Designing a nanobody against ribosomal protein bS6

The target is bS6, a protein of the small ribosomal subunit of Clostridioides difficile. The site lies across its beta strands and an adjoining loop, where hydrophobic side chains sit among charged ones.

Target sequence: MRNYELVYVVKPNSDEEVREAILNKVKEVVATDGEIVKVDTWGTKKLAYPIAKFTEGFYVLVNFKSAVDVPKEIDRNLKINENVIRHMIVVA

Starting nanobody: QLQLVESGGGLVQAGGSLRLSCTASGFGFVMGWFRQGPGKEREFVASIRWFSGSTNYADSVKGRFTISRDNAKNTLYLQMNSLKSEDTAVYYCAAGDDMREDLLRVPRGYLYWGKGTRVTVSS

Structure prediction before any mutation:
Amino acid sequence: MRNYELVYVVKPNSDEEVREAILNKVKEVVATDGEIVKVDTWGTKKLAYPIAKFTEGFYVLVNFKSAVDVPKEIDRNLKINENVIRHMIVVA
Amino acid sequence: QLQLVESGGGLVQAGGSLRLSCTASGFGFVMGWFRQGPGKEREFVASIRWFSGSTNYADSVKGRFTISRDNAKNTLYLQMNSLKSEDTAVYYCAAGDDMREDLLRVPRGYLYWGKGTRVTVSS
């Protein structure tokens, strides 16, 4: 089990249902072989640079611990989600 | 488009303290401080993963300098205590979106840079 830090950014025009679905998917994947340590919803913030013409994004931080394959599966799921404009997972 | 503006530099006596500030127009995943002394290359001072708050320091400043952030003011700080003449440099605020450990300490891990603020430590 290793500690991980995920930051992901959702399109600023996404509704609450979209944002909840993304977070629930992350929690679901972590639950297969790990546990959530902390979820911080930072809300809409200005981006460091425009992404797909967006200048803002909805930021979420998730700290979790899990087996090493869990971050790979989260990465796969977030890469294909059209509402996630940026994410990154690192060992914490 | 991210703009970083440093302030707080100046002349200070050895053993003294100084606090640098960097106001950002947006958010990166990582922010940090680098410095460039006379005739030297830009070197890492400190970094912070913005959202988690986790910090990393160069060995030369560990225990003397503290990096911090104020999310409400979108501002990065560097508290510098027990200053030495070797700390004399132009200090740069930097921001990036790569949180990987090996990139936190090198300039290429950062996309945006301020113009710098000069710190001079006299004996």

Residues are numbered sequentially along each chain, not by an antibody scheme. All structures and binding effects described here are computed, and none is a laboratory measurement.

The first design makes two substitutions, F51I and S52K. The binder's Phe51 rests against target Val7, Trp42, Tyr59 and Leu61, while its Ser52 hydrogen-bonds to target Glu5. The result ranks far worse than the start, and the model cannot place it reliably. Losing a broad aromatic surface and replacing a small hydroxyl with a long charged chain could each be responsible.

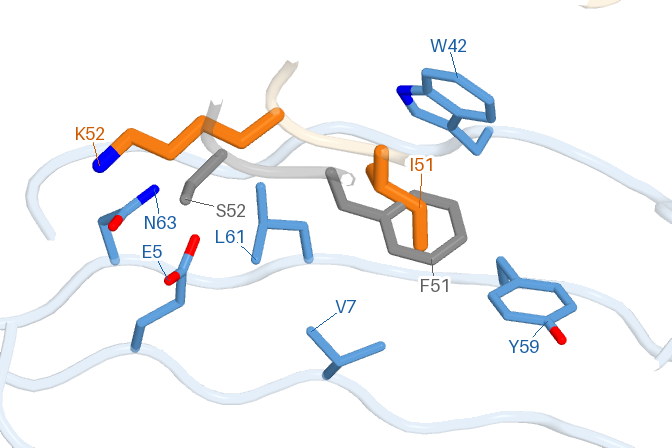
F51I and S52K near target Glu5, Val7, Trp42 and Tyr59, with old side chains gray, new ones orange and target residues blue. Only one of the repeated predictions is pictured each time, with dashes for its possible hydrogen bonds; the text follows the consensus of the predictions, so the two can differ.

G28L adds a side chain where the binder's glycine only grazes target Ala48. This design is predicted to bind more tightly and becomes the current lead. Leu28 lies against target Ala48 and Tyr49, probably covering nonpolar loop surface that glycine leaves open. Elsewhere, binder Arg49 gains a salt bridge to target Glu5, and binder Asp98 meets target Met88.

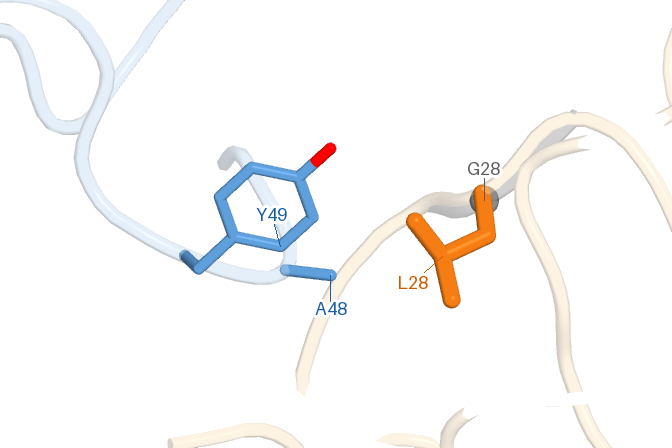
G28L beside target Ala48 and Tyr49.

Next, M99W replaces a methionine that touches target Val7, Met88 and Val90. A weaker binder is expected. Tryptophan keeps those partners and reaches target Glu5, and binder Trp50 and Phe51 gain contacts, but the Arg49 salt bridge disappears, as does the contact of binder Phe29 with target Met88. The bulky ring may shift its neighbors.

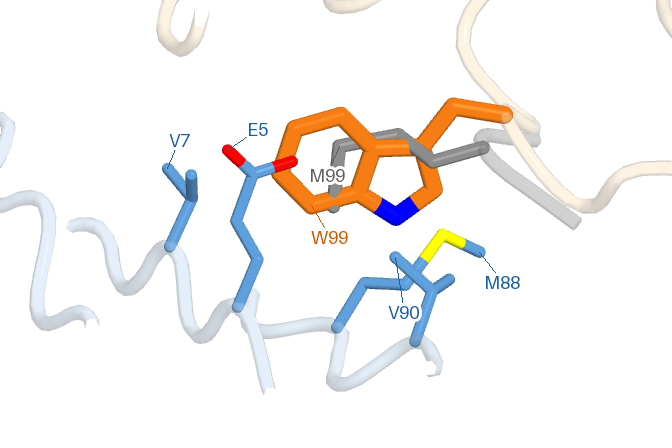
M99W among target Glu5, Val7, Met88 and Val90.

R100A and L104A shorten two binder side chains: Arg100 brushes target Met88 and Val90, and Leu104 has no lasting target contact. The pair ranks worse than the current lead. Ala100 still grazes Val90, and so small a change in contacts does not explain the result.

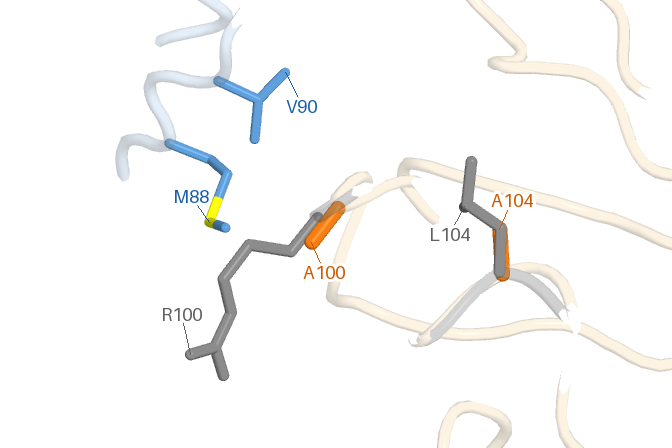
R100A and L104A, with target Met88 and Val90.

S52Y and D97T alter two polar positions. Binder Ser52 bonds to target Glu5 and touches Leu61, while binder Asp97 hydrogen-bonds to target Tyr49 and forms both a salt bridge and a backbone hydrogen bond with Arg86. By the model, this design is far less likely to bind. No dependable complex emerges, though threonine necessarily gives up the charge that pairs with Arg86.

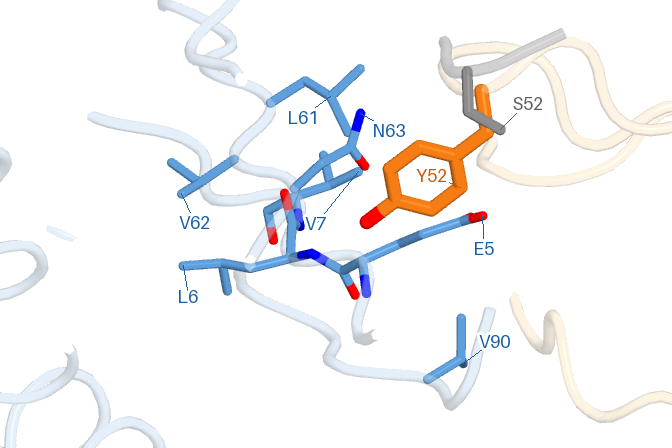
S52Y near target Glu5, Leu61 and Asn63.

S52T keeps the hydroxyl that serine offers target Glu5 and adds a methyl group. Predicted binding is weaker. Thr52 touches target Glu5 and Leu61 without making the hydrogen bond, and binder Arg49 loses its salt bridge. Branching may turn the hydroxyl away from its partner.

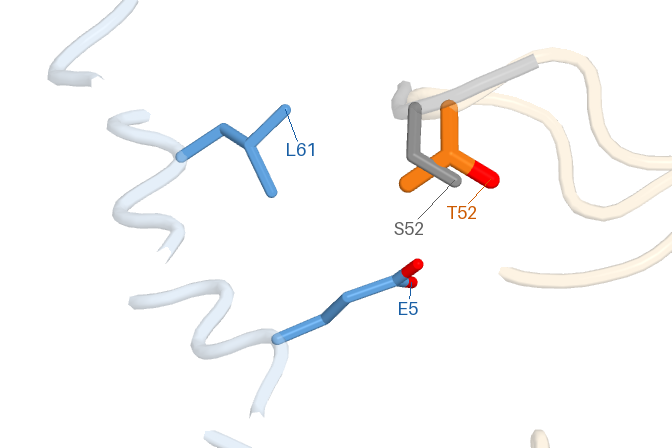
S52T beside target Glu5 and Leu61.

D97Y and Y112M replace the aspartate that holds target Tyr49 and Arg86, along with a tyrosine that also leans on Tyr49. The design ranks worse. Tyr97 touches both target residues but makes none of the aspartate's polar bonds, and Met112 has no steady partner. Binder Leu111 now meets Tyr49, while Leu28 leaves it. The lost polar bonds are a plausible cause, although the two substitutions cannot be separated.

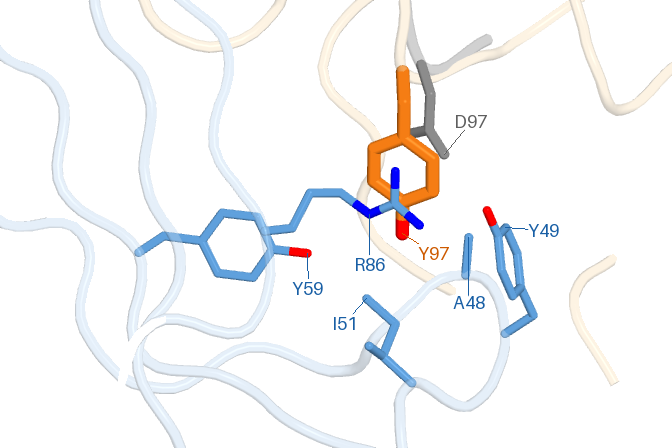
D97Y near target Ala48, Tyr49 and Arg86.

S52Y now appears alone, replacing the serine beside target Glu5 and Leu61. It is expected to be a weaker binder than the current lead. The ring spreads over target Glu5, Leu6, Leu61, Val62 and Asn63 and hydrogen-bonds to the backbone of Leu6 and Val62, but the bond to Glu5 is gone. The extra contacts apparently do not compensate. The larger setback when D97T accompanied it suggests that changing Asp97 carried its own cost.

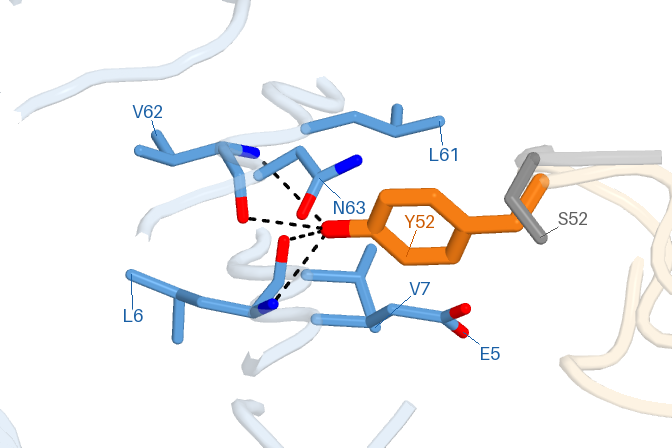
S52Y with target Glu5, Leu6, Leu61, Val62 and Asn63.

R49S removes the binder arginine that pairs with target Glu5. The model predicts much weaker binding and finds no trustworthy arrangement. Serine is short and neutral, so the likely loss is a positive charge able to reach the glutamate.

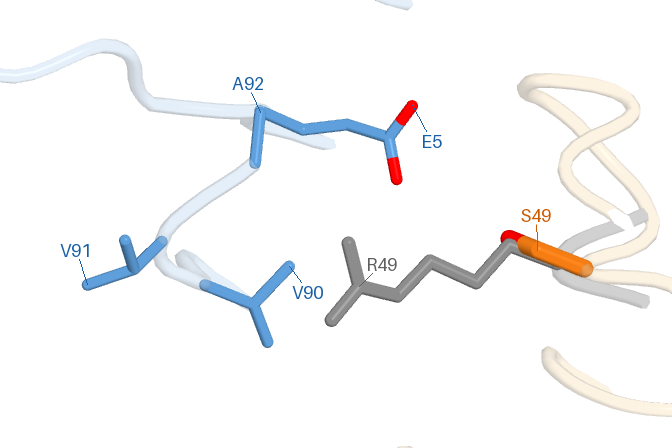
R49S near target Glu5, Val90, Val91 and Ala92.

S52K puts a positive charge in place of the serine bonded to target Glu5. This ranks far worse. Lys52 touches the glutamate without a hydrogen bond or salt bridge, and it no longer meets target Leu61. Opposite charges need suitable geometry to pair, and lysine is probably too long here.

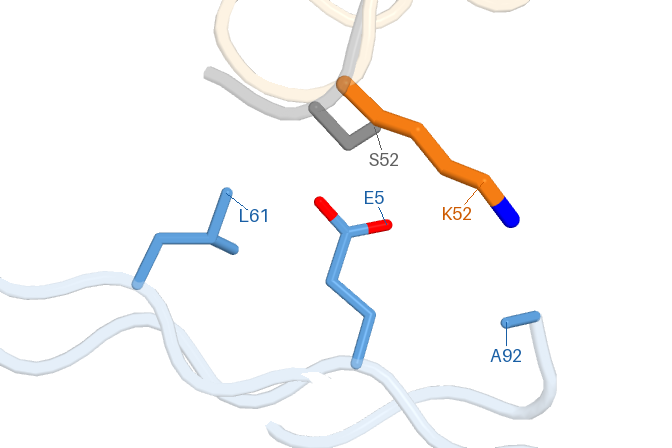
S52K with target Glu5, Leu61 and Ala92.

D98W and R100I change an aspartate lying against target Met88 and an arginine that skims Met88 and Val90. The model finds this design far less likely to bind and cannot settle on a placement. Hydrophobic residues might seem suited to this patch, but without reliable contacts the cause stays open.

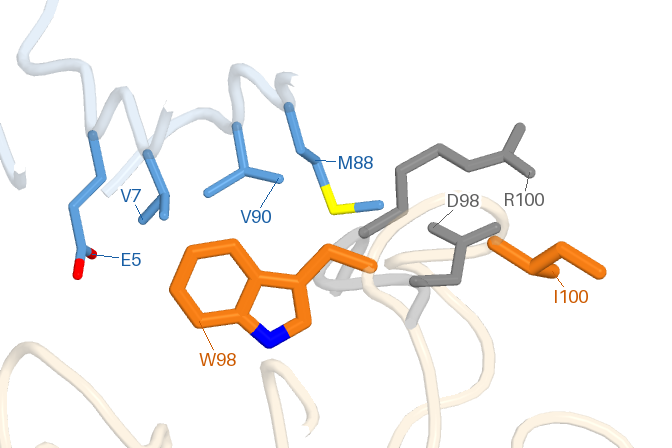
D98W and R100I near target Val7, Met88 and Val90.

L28I and R100Y replace the leucine on target Ala48 and Tyr49 and the same lightly engaged arginine. A much weaker binder is expected, again with no reliable structure. Isoleucine branches closer to the backbone and may fit poorly. Every design that replaces binder Arg100 has also lost ground, hinting at a role in shaping its loop, but none changes it alone.

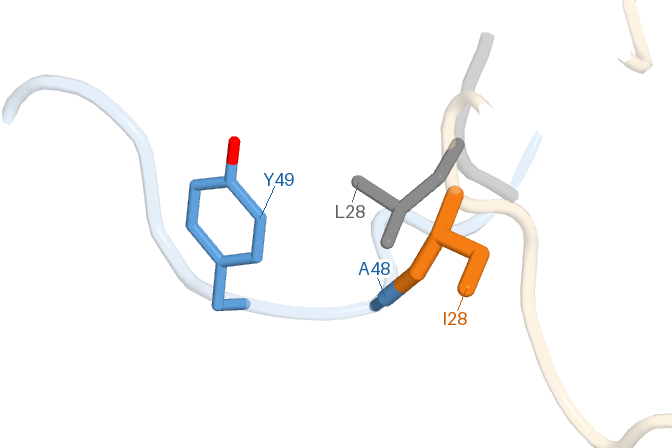
L28I beside target Ala48 and Tyr49.

S52D exchanges the hydroxyl bonded to target Glu5 for a carboxylate. It ranks far worse, and its position on the target is uncertain. Aspartate normally cannot donate that hydrogen bond and probably repels the glutamate.

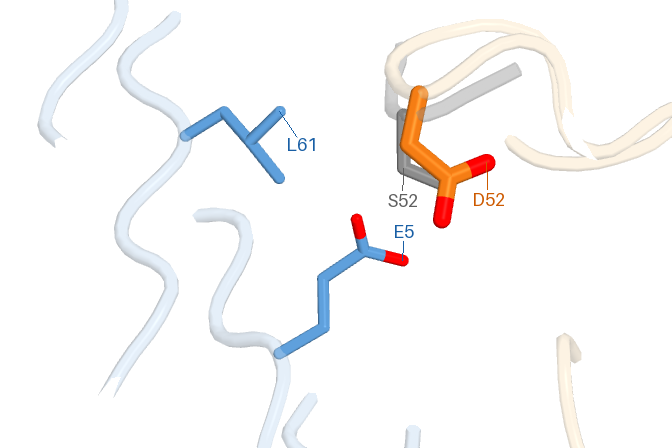
S52D beside target Glu5 and Leu61.

F29L and E101R come together. Binder Phe29 contacts target Val7, Val9, Tyr59, Arg86 and Met88, whereas binder Glu101 has no steady partner. The design is predicted to bind more tightly, so both substitutions join G28L in the current lead. Leu29 keeps target Val7, Arg86 and Met88, and Arg101 hydrogen-bonds to the backbone of target Ala92. A few contacts lapse elsewhere, including the backbone bond from binder Leu2 to target Ala48. Leucine may fit more easily, or the charge reversal may suit the end of the target chain, but neither is tested alone.

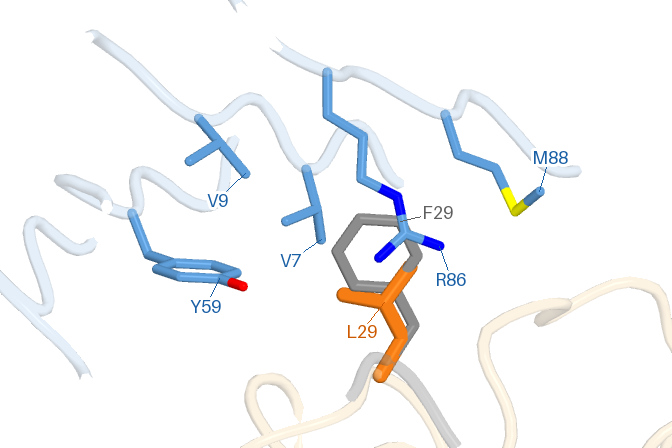
F29L among target Val7, Val9, Tyr59, Arg86 and Met88.

F27Y and W50F exchange aromatic residues. Binder Phe27 lies along target Lys45 and makes backbone hydrogen bonds with Lys46 and Ala48, while binder Trp50 has no persistent target contact. This design ranks far better and becomes the current lead, carrying both forward. Tyr27 keeps the same partners, Phe50 stays off the target, and binder Ser52 regains target Leu61. These contacts do not explain so large a gain, which might reflect better support for the binding loops.

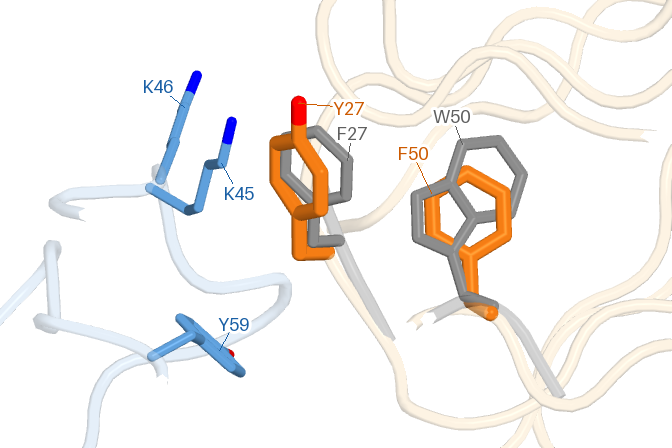
F27Y and W50F, with target Lys45, Lys46 and Tyr59.

S52R again replaces the serine that engages target Glu5 and Leu61. Binding is predicted to be much weaker. Arg52 ends up near target Lys38, where like charges probably repel. Hydrogen bonds from binder Tyr27 to target Ala48 and from binder Asn71 to target Lys45 also disappear, suggesting a wider disturbance.

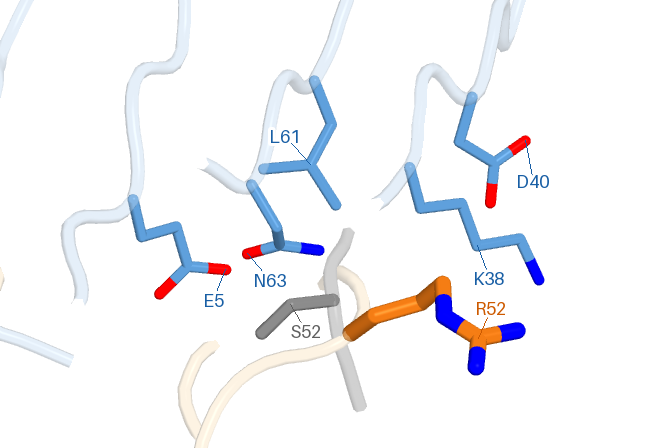
S52R near target Glu5, Lys38, Asp40 and Leu61.

Y27I and L28F alter the neighbors that follow the target from Lys45 to Tyr49. The result is expected to be a far weaker binder. Ile27 touches target Lys45 and Tyr59 and keeps the backbone bond to Lys46, but loses the one to Ala48. Phe28 misses target Tyr49, and binder Asp97 loses its backbone bond to target Arg86. Together, the new shapes may pull this segment out of alignment.

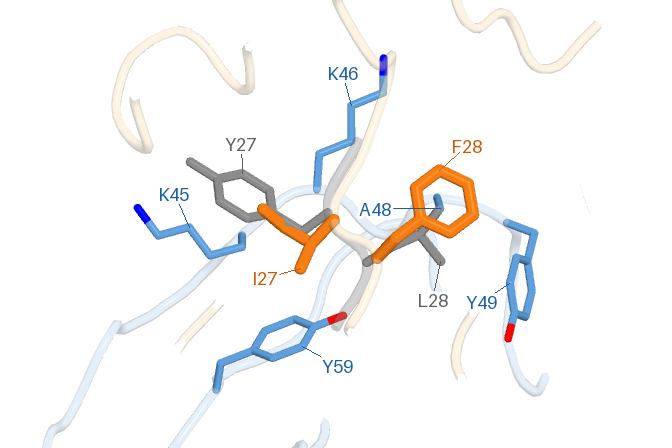
Y27I and L28F along target Lys45, Lys46, Ala48 and Tyr49.

Y27F and R101V remove the hydroxyl from the ring on target Lys45 and replace an arginine that, in the current lead, no longer has a steady target contact. The design ranks far worse. Phe27 retains its backbone bonds and adds target Tyr59, but binder Leu29, Ser52 and Asn71 lose their links to target Met88, Leu61 and Lys45, respectively. The hydroxyl, the arginine or both seem to matter beyond their direct contacts.

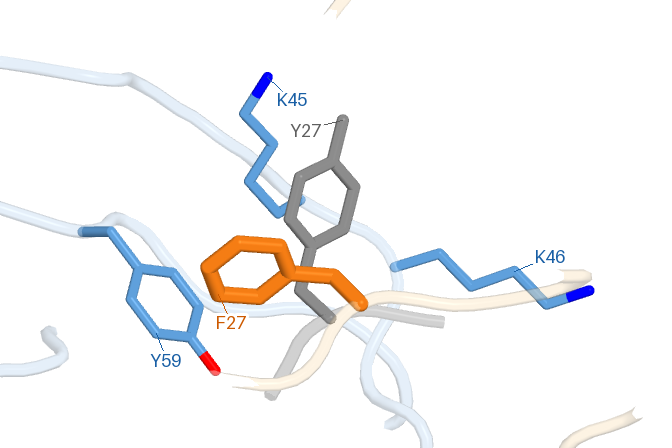
Y27F beside target Lys45, Lys46 and Tyr59.

M99L replaces a methionine that now spans target Glu5, Val7, Met88 and Val90. By the model, binding becomes far less likely. Leu99 reaches only Met88 and Val90, and binder Leu29 and Asn71 lose contacts too. Since tryptophan also ranked worse, this position seems to suit a long, flexible, unbranched chain.

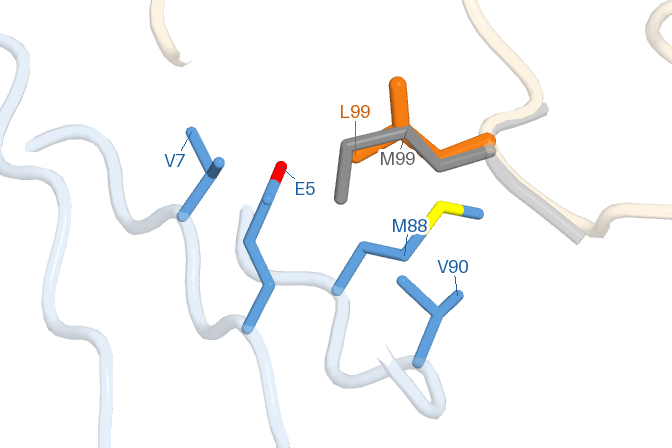
M99L among target Glu5, Val7, Met88 and Val90.

The best design overall carries F27Y, G28L, F29L, W50F and E101R. It ranks far better than the start, and the model is confident in its interface.

Final nanobody: QLQLVESGGGLVQAGGSLRLSCTASGYLLVMGWFRQGPGKEREFVASIRFFSGSTNYADSVKGRFTISRDNAKNTLYLQMNSLKSEDTAVYYCAAGDDMRRDLLRVPRGYLYWGKGTRVTVSS

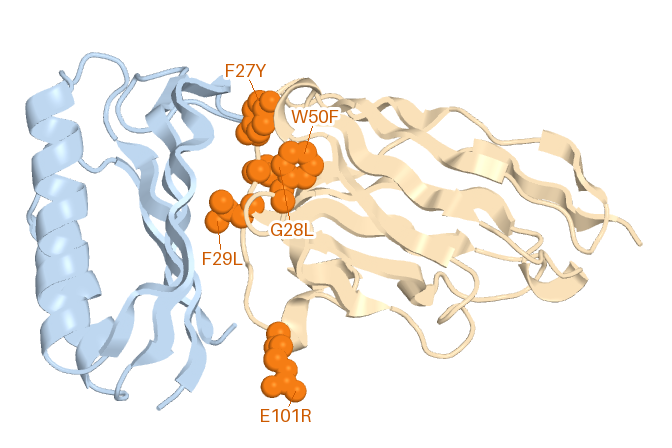
The final complex, with the target pale blue, the binder pale orange and side chains that differ from the start as orange spheres.

The predictions favor a binder whose residue 27 pairs its backbone with target Lys46 and Ala48 and lays an aromatic ring on Lys45, followed by a leucine at 28 covering Ala48 and Tyr49. On the strands, binder Leu29, Phe51 and Met99 share the hydrophobic surface formed by target Val7, Trp42, Tyr59, Met88 and Val90. Binder Tyr27 with Phe50, and Leu29 with Arg101, are supported as pairs.

Around that surface, the predictions favor precise polar partners: binder Arg49 and a small, neutral Ser52 for target Glu5, and binder Asp97 for target Tyr49 and Arg86. They disfavor charge or added bulk at binder position 52, tryptophan or leucine at 99, and designs that give up either salt bridge. They also advise caution in replacing binder Arg100 or Arg101, however little these appear to touch the target.